The target is a bacterial PilT protein domain protein.

Target sequence: MYAIDTNVLIRYIIEDDPEQAQKATEAIEQLTTEKQGFISCIVLCELNWVLKTAYKISKPERVATLQKVLSVPVFEIEQLDCCLKALRRYEKGKADFSDYLIQQIGEKHGYEILLTFDQKASRETGFQCPF

Starting antibody Fv, with each chain numbered sequentially: VH: QVQLKQSGPGLVAPSQSLSITCTVSGFSLTKHDISWVRQPPGKGLEWLGVILVNGNTAYNSALKSRLTISKDNSKSQVFLKMNSLQSEDTARYYCASESFFFERMDYWGQGTSVTVSA VL: DVLMTQSPLSLPVSLGDQASISCRSSQSLLLPNGWYDLEWYLQKPGQSPKLLIYKAEYLDSGVPNRFSGSGSGTDFTLKISRVEAEDLGVYYCFQKLHLPYTFGGGTKLEIK

Structure prediction before any mutation:
């Protein structure tokens, strides 16, 4: 079993470096349901951010990518239920994916409100602007 | 850099079979679906079928009985076979790719011109 | 099969004009996530089709801002705010929600 780094996912998905893309593909496609790859919440948030800022990938493309990653049978997803709920909110909301995921994890631990300075996000359920 | 290069015959006798190969580079067929599209001279685009990343296929309803799409992931090749060609099958045939992750069909081959004549 | 109907079939313009092209589908193209699985292509003479717009409204990389897409459900529109010579050709809408995937019949944008 392996934990998967964000850059390995980026090379697998983007394929912009042929040598590293081939190695990432070989590593990921050797995974099985018995020998899974672990994907952390940090990796998911970093993946979305890198696709957005470095590769200029659109929101519908990033949502599709995240949904596909969360659905890969050979990946073990940290806090999968929180990730799925965060993604569903991200599809229709104006906050960033990471904000929804932080809010979902907090809610799971009994902390219902995420404090944020983002005025758009603060209007959504589960968010509040300080002051 | 992404490329889809097509090869195949330009002239085919009636009732014969057509085989076109689409060779891709710059991406893996395990991460991209490949569609086939044709365009008769002076007419619009007609979707023929798709082979998905998992190998499953779907075809144009009117042409389903005559079409076979297959691929070899290790050779980066996708194959279109069409049987029982008629003059109406004269067209330019394209392969096009869609990223499994991004869900848009953004790369096209240059096309293969196929003429069916006696 | 989903029928894709484009209008007009031919759209003669002068350079600098605004152009508007309609596409109607016989079934809804609404995805569960609230987007529409509709694409717009431009085919210039002698060239392969090129993607302009995906998910009804998002411009492909490198497509000028004078292009825009809109619509919902079954009715979709592509607009060009100021037509340039490089915009001339045949425009196709394409749905890829319902198998088999289907193209519209095309709209030829040409000089008067």
């Amino acid at each position: 079993m392996y934990a998967i780094d964000t850059n390995v996912l980026i090379r697998y998905i983007i394929e912009d470096d042929p040598e590293q893309a081939q190695k990432a593909t070989e590593a990921i496609e050797q995974l099985t349901t018995e020998k899974q790859g672990f994907i952390s919440c940090i990796v998911l948030c970093e993946l979305n951010w890198v696709l957005k800022t470095a590769y200029k990938i659109s929101k519908p493309e990033r949502v599709a990518t995240l949904q596909k990653v969360l659905s890969v049978p050979v990946f073990e997803i940290e806090q999968l239920d929180c990730c799925l709920k965060a993604l569903r909110r991200y599809e229709k909301g104006k906050a960033d994916f990471s904000d929804y995921l932080i809010q979902q994890i907090g809610e799971k631990h009994g902390y219902e409100i995420l404090l944020t300075f983002d005025q758009k996000a603060s209007r959504e359920t589960g968010f509040q602007c300080p002051f | 850099q992404v490329q889809l290069k097509q090869s195949g015959p330009g002239l085919v006798a009636p009732s014969q079979s057509l085989s076109i190969t689409c060779t891709v580079s710059g991406f893996s067929l395990t991460k991209h679906d490949i569609s086939w599209v044709r365009q008769p001279p002076g007419k619009g685009l007609e979707w023929l079928g798709v082979i998905l990343v998992n190998g499953n296929t779907a075809y144009n309803s009117a042409l389903k009985s005559r079409l076979t799409i297959s691929k070899d992931n290790s050779k980066s090749q996708v194959f279109l076979k069409m049987n029982s060609l008629q003059s109406e099958d004269t067209a330019r045939y394209y392969c096009a790719s869609e990223s499994f992750f991004f869900e848009r069909m953004d790369y096209w081959g240059q096309g293969t011109s196929v003429t069916v004549s006696a | 099969d989903v029928l894709m109907t484009q209008s007009p079939l031919s759209l003669p313009v002068s350079l600098g004009d605004q152009a508007s092209i309609s596409c109607r589908s016989s079934q809804s193209l609404l995805l569960p996530n609230g987007w529409y699985d509709l694409e717009w292509y431009l085919q210039k003479p002698g060239q392969s089709p090129k993607l302009l717009i995906y998910k009804a409204e998002y411009l492909d990389s490198g497509v000028p801002n004078r292009f825009s897409g809109s619509g919902s459900g079954t009715d979709f529109t592509l607009k060009i705010s100021r037509v340039e010579a490089e915009d001339l050709g045949v425009y196709y809408c394409f749905q890829k929600l319902h198998l088999p995937y289907t193209f519209g019949g095309g709209t030829k944008l040409e000089i008067k």

All structures here are computed, and each change in binding reflects a model's assessment of the interface rather than a measurement.

## Round 1: Heavy-chain Leu52

Heavy-chain Leu52, in CDR-H2, has no lasting contact with the target. Is L52E bad news for binding?

No, the prediction is neutral, and the starting antibody remains the working design. Glu52 also stays clear of the target, which probably explains the tolerance. Elsewhere, heavy-chain His32 gains a hydrogen bond to target Glu15, with no evident benefit.

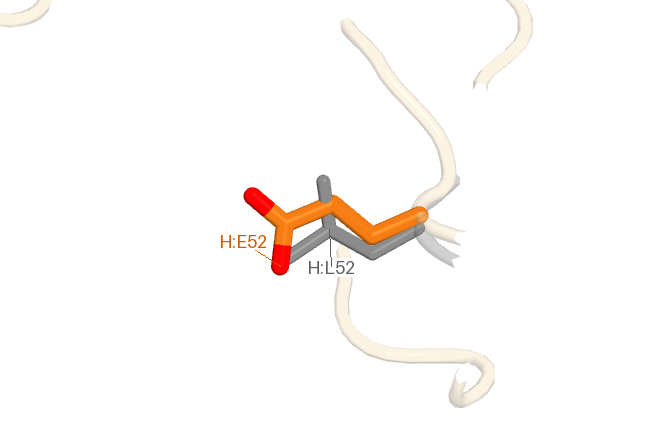
Heavy-chain L52E, with the old side chain gray and the new one orange; target residues, blue in these close-ups, are too distant to appear. The close-ups each come from a single predicted structure, whose polar contacts are dashed; only those that persist from model to model count as bonds in the text.

## Round 2: Heavy-chain Phe101

In CDR-H3, heavy-chain Phe101 nestles against target Tyr12, Ile13, Thr65 and Lys68, while its backbone hydrogen-bonds to Thr65. How does F101T stack up against the working design?

Far behind it in predicted binding, and the antibody can no longer be placed reliably. Small, polar threonine probably cannot cover the greasy surface that the ring did.

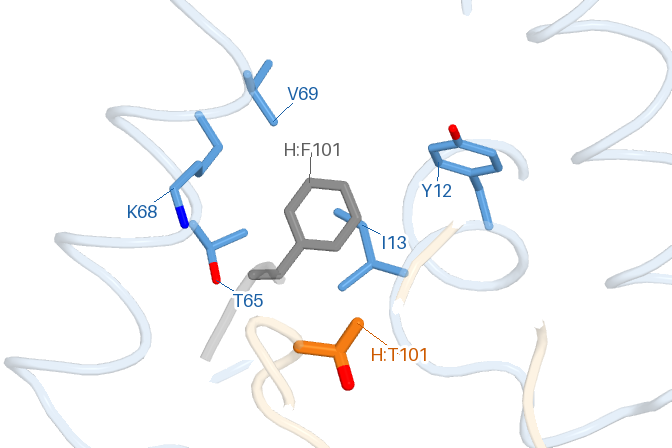
Heavy-chain F101T, laid onto the earlier pose, with target Tyr12, Ile13, Thr65 and Lys68.

## Round 3: Heavy-chain Phe101 again

Heavy-chain F101H puts a different ring where phenylalanine meets target Tyr12 and Ile13. Is it correct to say that this variant outperforms the working design?

No, it is predicted to underperform badly, and its position on the target is uncertain. Histidine is smaller and more polar, so being aromatic is apparently not enough.

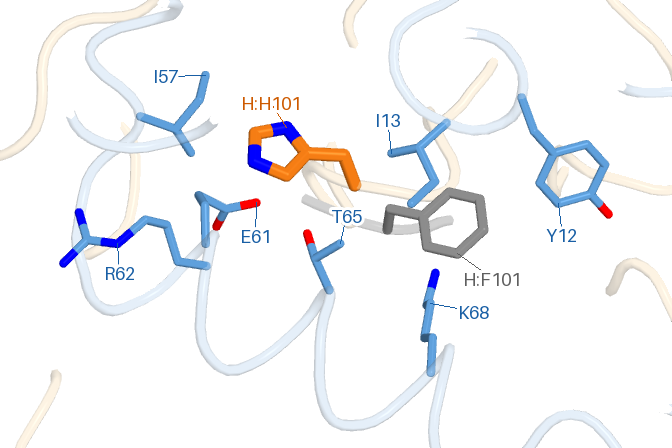
Heavy-chain F101H among target residues including Tyr12, Ile13, Thr65 and Lys68.

## Round 4: Heavy-chain His32 and Arg104

Heavy-chain His32 only grazes target Glu15, while heavy-chain Arg104 lies against target Glu61 and forms a salt bridge with it. What is the expected outcome of H32N/R104N?

Binding is likely to be severely impaired, and no dependable complex emerges. Short, neutral asparagine cannot reproduce the salt bridge, a plausible cause, but neither mutation is tested alone.

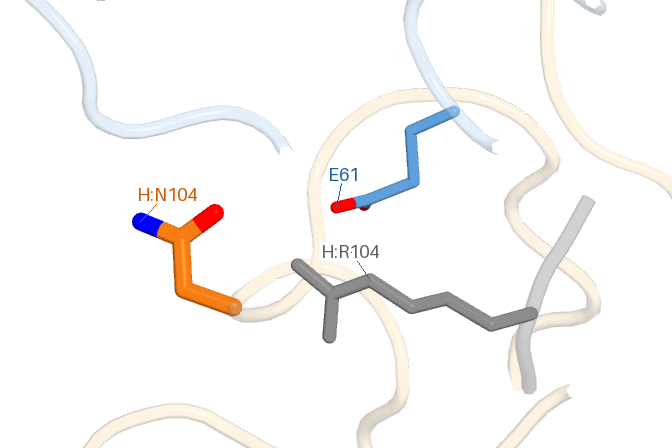
Heavy-chain R104N, laid onto the earlier pose, with target Glu61.

## Round 5: Light-chain Tyr58

Light-chain Tyr58, in CDR-L2, rests against target Pro60. Does Y58D spell trouble for binding?

Yes, predicted binding suffers greatly, and the binding arrangement becomes unclear. Aromatic rings make good partners for proline, and aspartate probably fails by offering a charge in place of that broad face.

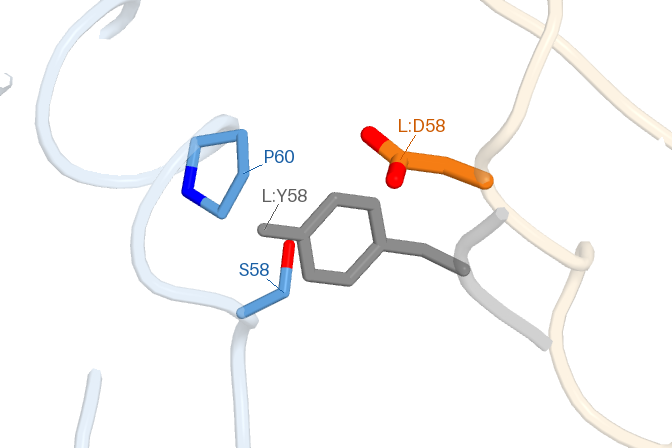
Light-chain Y58D beside target Ser58 and Pro60.

## Round 6: Heavy-chain Ser28 and Phe101

Heavy-chain Ser28 hydrogen-bonds through its backbone to target Glu15, and heavy-chain Phe101 occupies the patch around target Tyr12 and Ile13. Where does S28K/F101H stand against the working design?

It is predicted to trail far behind, without a trustworthy placement. F101H does similar damage alone, so we learn only that Lys28 does not rescue it.

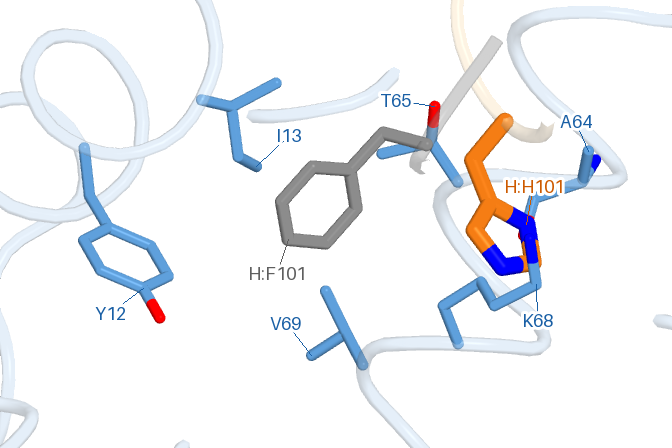
Heavy-chain F101H from the paired mutation, laid onto the earlier pose, with target Tyr12, Ile13, Thr65 and Lys68.

## Round 7: Leucine at heavy-chain 101

Heavy-chain F101L sets an aliphatic side chain where the ring touches target Tyr12, Ile13, Thr65 and Lys68. Would it be fair to say this beats the working design?

No, its computed binding is much poorer, and its pose is unresolved. Hydrophobicity alone seems insufficient too. Together, threonine, histidine and leucine suggest that the site needs a large, flat, nonpolar group.

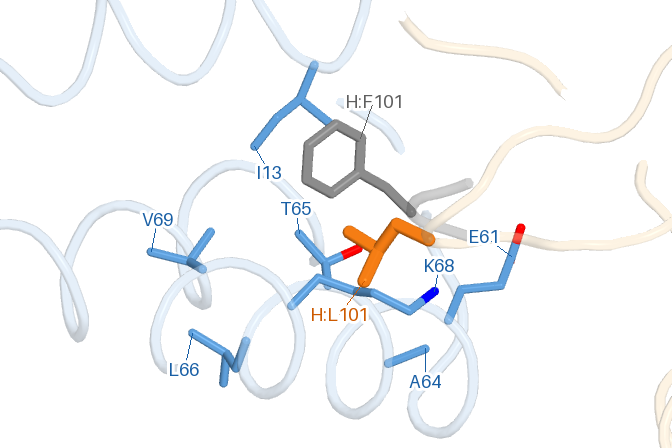
Heavy-chain F101L, laid onto the earlier pose, with target Ile13, Thr65, Lys68 and their neighbors.

## Round 8: Light-chain Leu99

Light-chain Leu99, in CDR-L3, makes no persistent contact with the target. What should we expect from L99Y?

Binding is likely improved, and this variant becomes the working design. Tyr99 makes no persistent contact either, so the contacts do not explain the gain. Support for neighboring loops is one untested possibility.

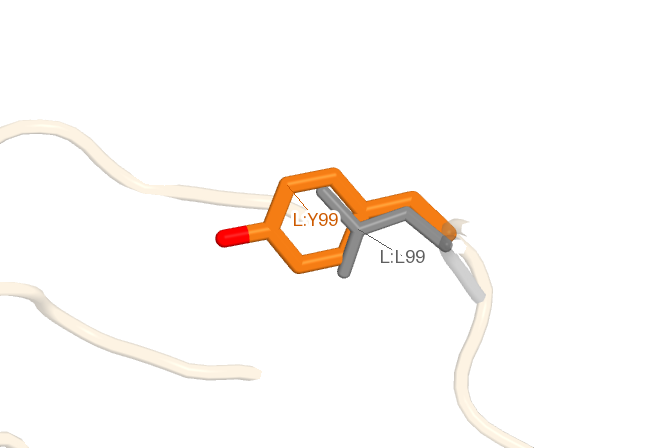
Light-chain L99Y, with no target residue near enough to draw.

## Round 9: Heavy-chain Lys31 and light-chain Tyr54

Heavy-chain Lys31 forms a salt bridge with target Glu15, leans on Glu15 and Tyr12, and hydrogen-bonds to Thr25 and the Tyr12 backbone. Light-chain Tyr54, a framework residue, touches target Glu61 and hydrogen-bonds to it and Ser58. Is K31R/Y54F bad news?

No, predicted binding hardly moves, and the working design stays as it is. Arg31 preserves the lysine's interactions and also presses against Thr25. Phe54 still touches Glu61 but has no hydroxyl for hydrogen bonding, and heavy-chain Thr30 loses its hydrogen bond to target Glu29. Either these bonds matter little or the changes offset each other.

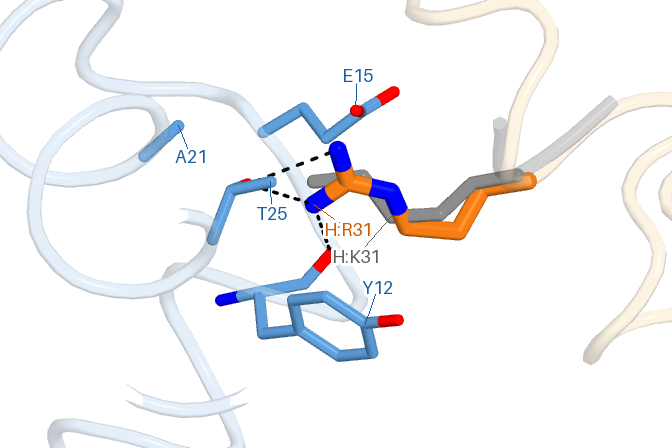
Heavy-chain K31R with target Tyr12, Glu15, Ala21 and Thr25.

## Round 10: Light-chain Pro32 and Asn33

In CDR-L1, light-chain Pro32 just brushes target Lys92, and light-chain Asn33 sits against target Glu91. How does P32S/N33T compare with the working design?

It comes out ahead in the prediction and becomes the working design, keeping L99Y. Ser32 makes a backbone hydrogen bond to Lys92, while Thr33 maintains the Glu91 contact. Removing proline may free the loop to form that bond, although the credit belongs to the pair.

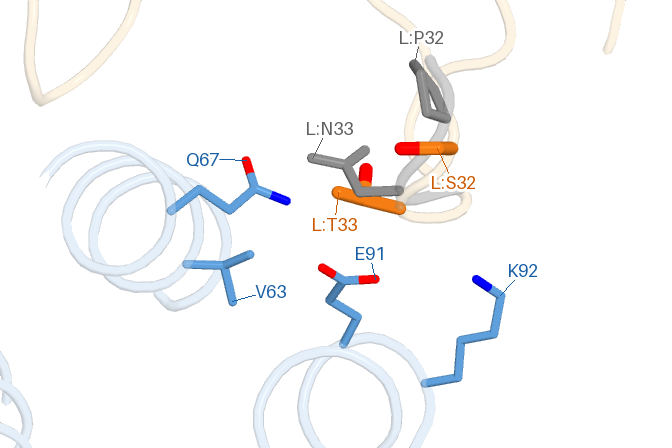
Light-chain P32S/N33T with target Val63, Gln67, Glu91 and Lys92.

## Round 11: Heavy-chain Phe102 and light-chain Ser32

Heavy-chain Phe102 fits against target Ile13, Ile14, Ile57 and Glu61, and light-chain Ser32 has its backbone bond to target Lys92. Is it true that F102Y/S32R outperforms the working design?

No, it is predicted to do far worse, with no settled pose. A hydroxyl may be unwelcome among the isoleucines, and arginine may repel Lys92. Either or both could be responsible.

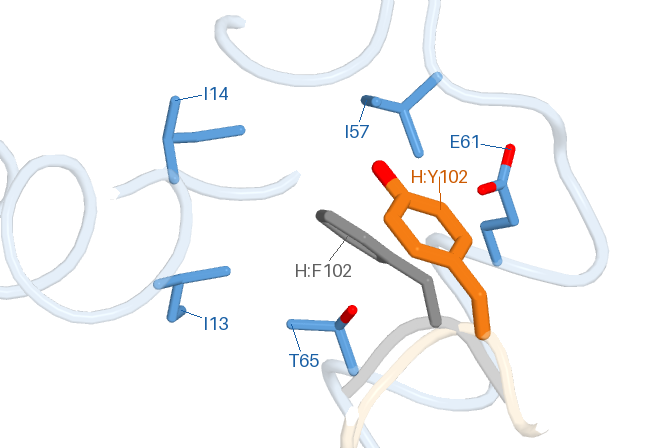
Heavy-chain F102Y, laid onto the earlier pose, with target Ile13, Ile14, Ile57, Glu61 and Thr65.

## Round 12: Light-chain Trp35

Light-chain Trp35, in CDR-L1, spreads across target Lys59, Pro60 and Val63. What is the forecast for W35I?

Binding is likely to be much weaker. Ile35 retains only the Pro60 contact, suggesting that it takes tryptophan's breadth to span this stretch of helix.

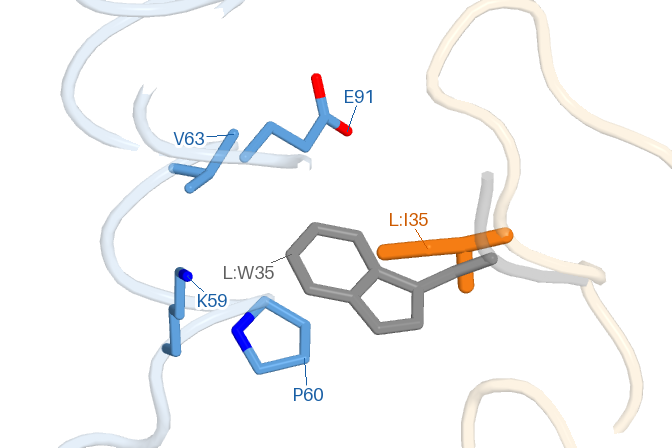
Light-chain W35I with target Lys59, Pro60, Val63 and Glu91.

## Round 13: Heavy-chain Asp33

Heavy-chain Asp33, in CDR-H1, has no consistent partner on the target. Is D33H bad news for binding?

No, good news: predicted binding rises, and the mutation joins the working design. His33 has no consistent partner either, so direct contacts offer no explanation. Shedding a negative charge might help at a site containing several target glutamates, but that is conjecture.

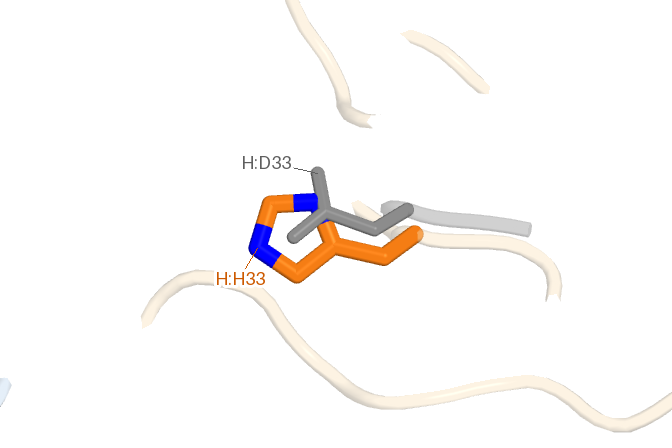
Heavy-chain D33H, with no target residue within drawing range.

## Round 14: Light-chain Tyr58 again

Light-chain Y58H changes the ring that lies against target Pro60. How does it measure up to the working design?

It falls far behind in modelled binding. His58 still touches Pro60, but light-chain Ser32 loses its backbone bond to target Lys92. Since aspartate also fares poorly here, the proline probably needs tyrosine's larger, more hydrophobic face.

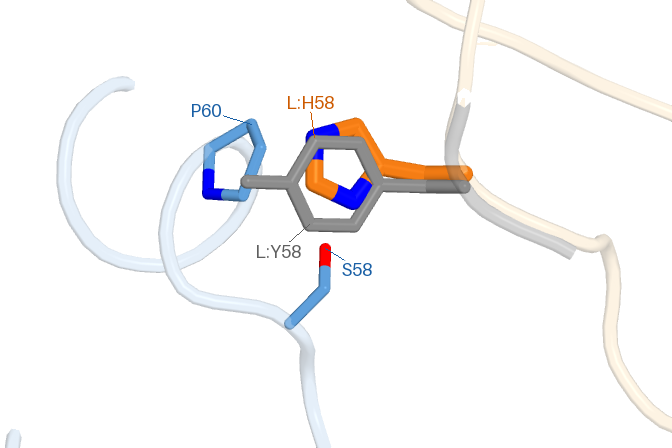
Light-chain Y58H beside target Ser58 and Pro60.

## Round 15: Light-chain Thr33

Light-chain Thr33 contacts target Glu91. Can we say that T33S outperforms the working design?

No, predicted performance is on par, and threonine stays. Ser33 keeps the Glu91 contact, so threonine's methyl group appears to add little.

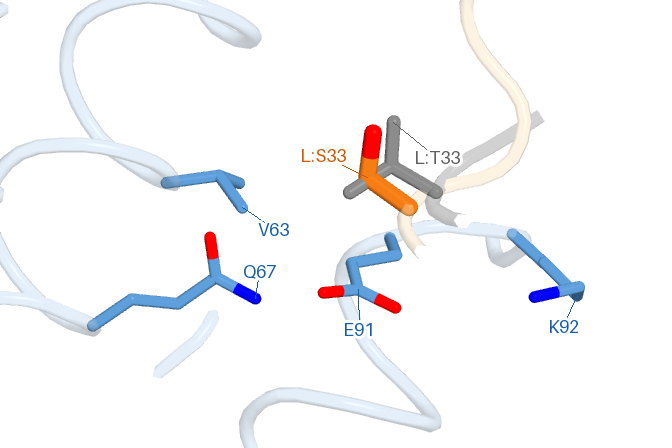
Light-chain T33S with target Val63, Gln67, Glu91 and Lys92.

## Round 16: Tryptophan at heavy-chain 102

Heavy-chain F102W enlarges the ring that meets target Ile13, Ile14, Ile57 and Glu61. What outcome is expected?

Binding is likely to be greatly impaired. Trp102 loses Ile13 while keeping the other contacts, and a new hydrogen bond from heavy-chain His32 to target Glu15 does not compensate. The bulkier ring probably cannot seat itself as phenylalanine does.

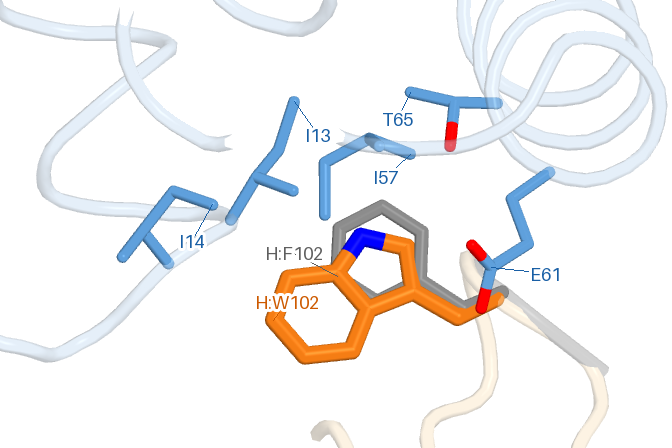
Heavy-chain F102W with target Ile13, Ile14, Ile57, Glu61 and Thr65.

## What the predictions favor

The best design carries heavy-chain D33H and light-chain P32S/N33T/L99Y. It is predicted to bind far better than the starting antibody, with a confidently modelled interface.

Final sequence: VH: QVQLKQSGPGLVAPSQSLSITCTVSGFSLTKHHISWVRQPPGKGLEWLGVILVNGNTAYNSALKSRLTISKDNSKSQVFLKMNSLQSEDTARYYCASESFFFERMDYWGQGTSVTVSA VL: DVLMTQSPLSLPVSLGDQASISCRSSQSLLLSTGWYDLEWYLQKPGQSPKLLIYKAEYLDSGVPNRFSGSGSGTDFTLKISRVEAEDLGVYYCFQKLHYPYTFGGGTKLEIK

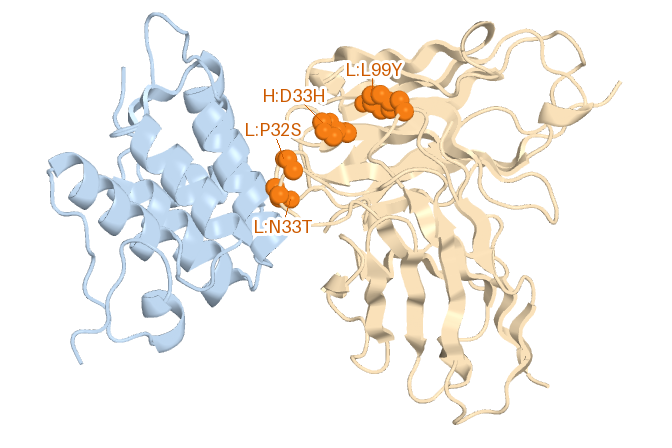
The final complex, with the target pale blue, the antibody pale orange and the changed side chains as orange spheres.

The predictions favor a core of well-fitted aromatic rings. Heavy-chain Phe101 covers target Tyr12, Ile13, Thr65 and Lys68, and heavy-chain Phe102 meets the target's isoleucine cluster. Light-chain Trp35 and Tyr58 both engage target Pro60.

Complementary charges surround this core: heavy-chain Lys31 pairs with target Glu15, Glu103 with target Lys68, and Arg104 with target Glu61. None is tested in isolation, though arginine at 31 is tolerated alongside light-chain Y54F.

The modelled gains come from outside the core. They favor light-chain Ser32 with threonine or serine at 33, facing target Glu91 and Lys92, plus light-chain Tyr99 and heavy-chain His33, which help without steady target contact.

The predictions argue against smaller or more polar replacements at heavy-chain 101 and light-chain 35 and 58, and against extra bulk at heavy-chain 102. More tentatively, they discourage removing the charge of heavy-chain Arg104 or placing arginine next to target Lys92.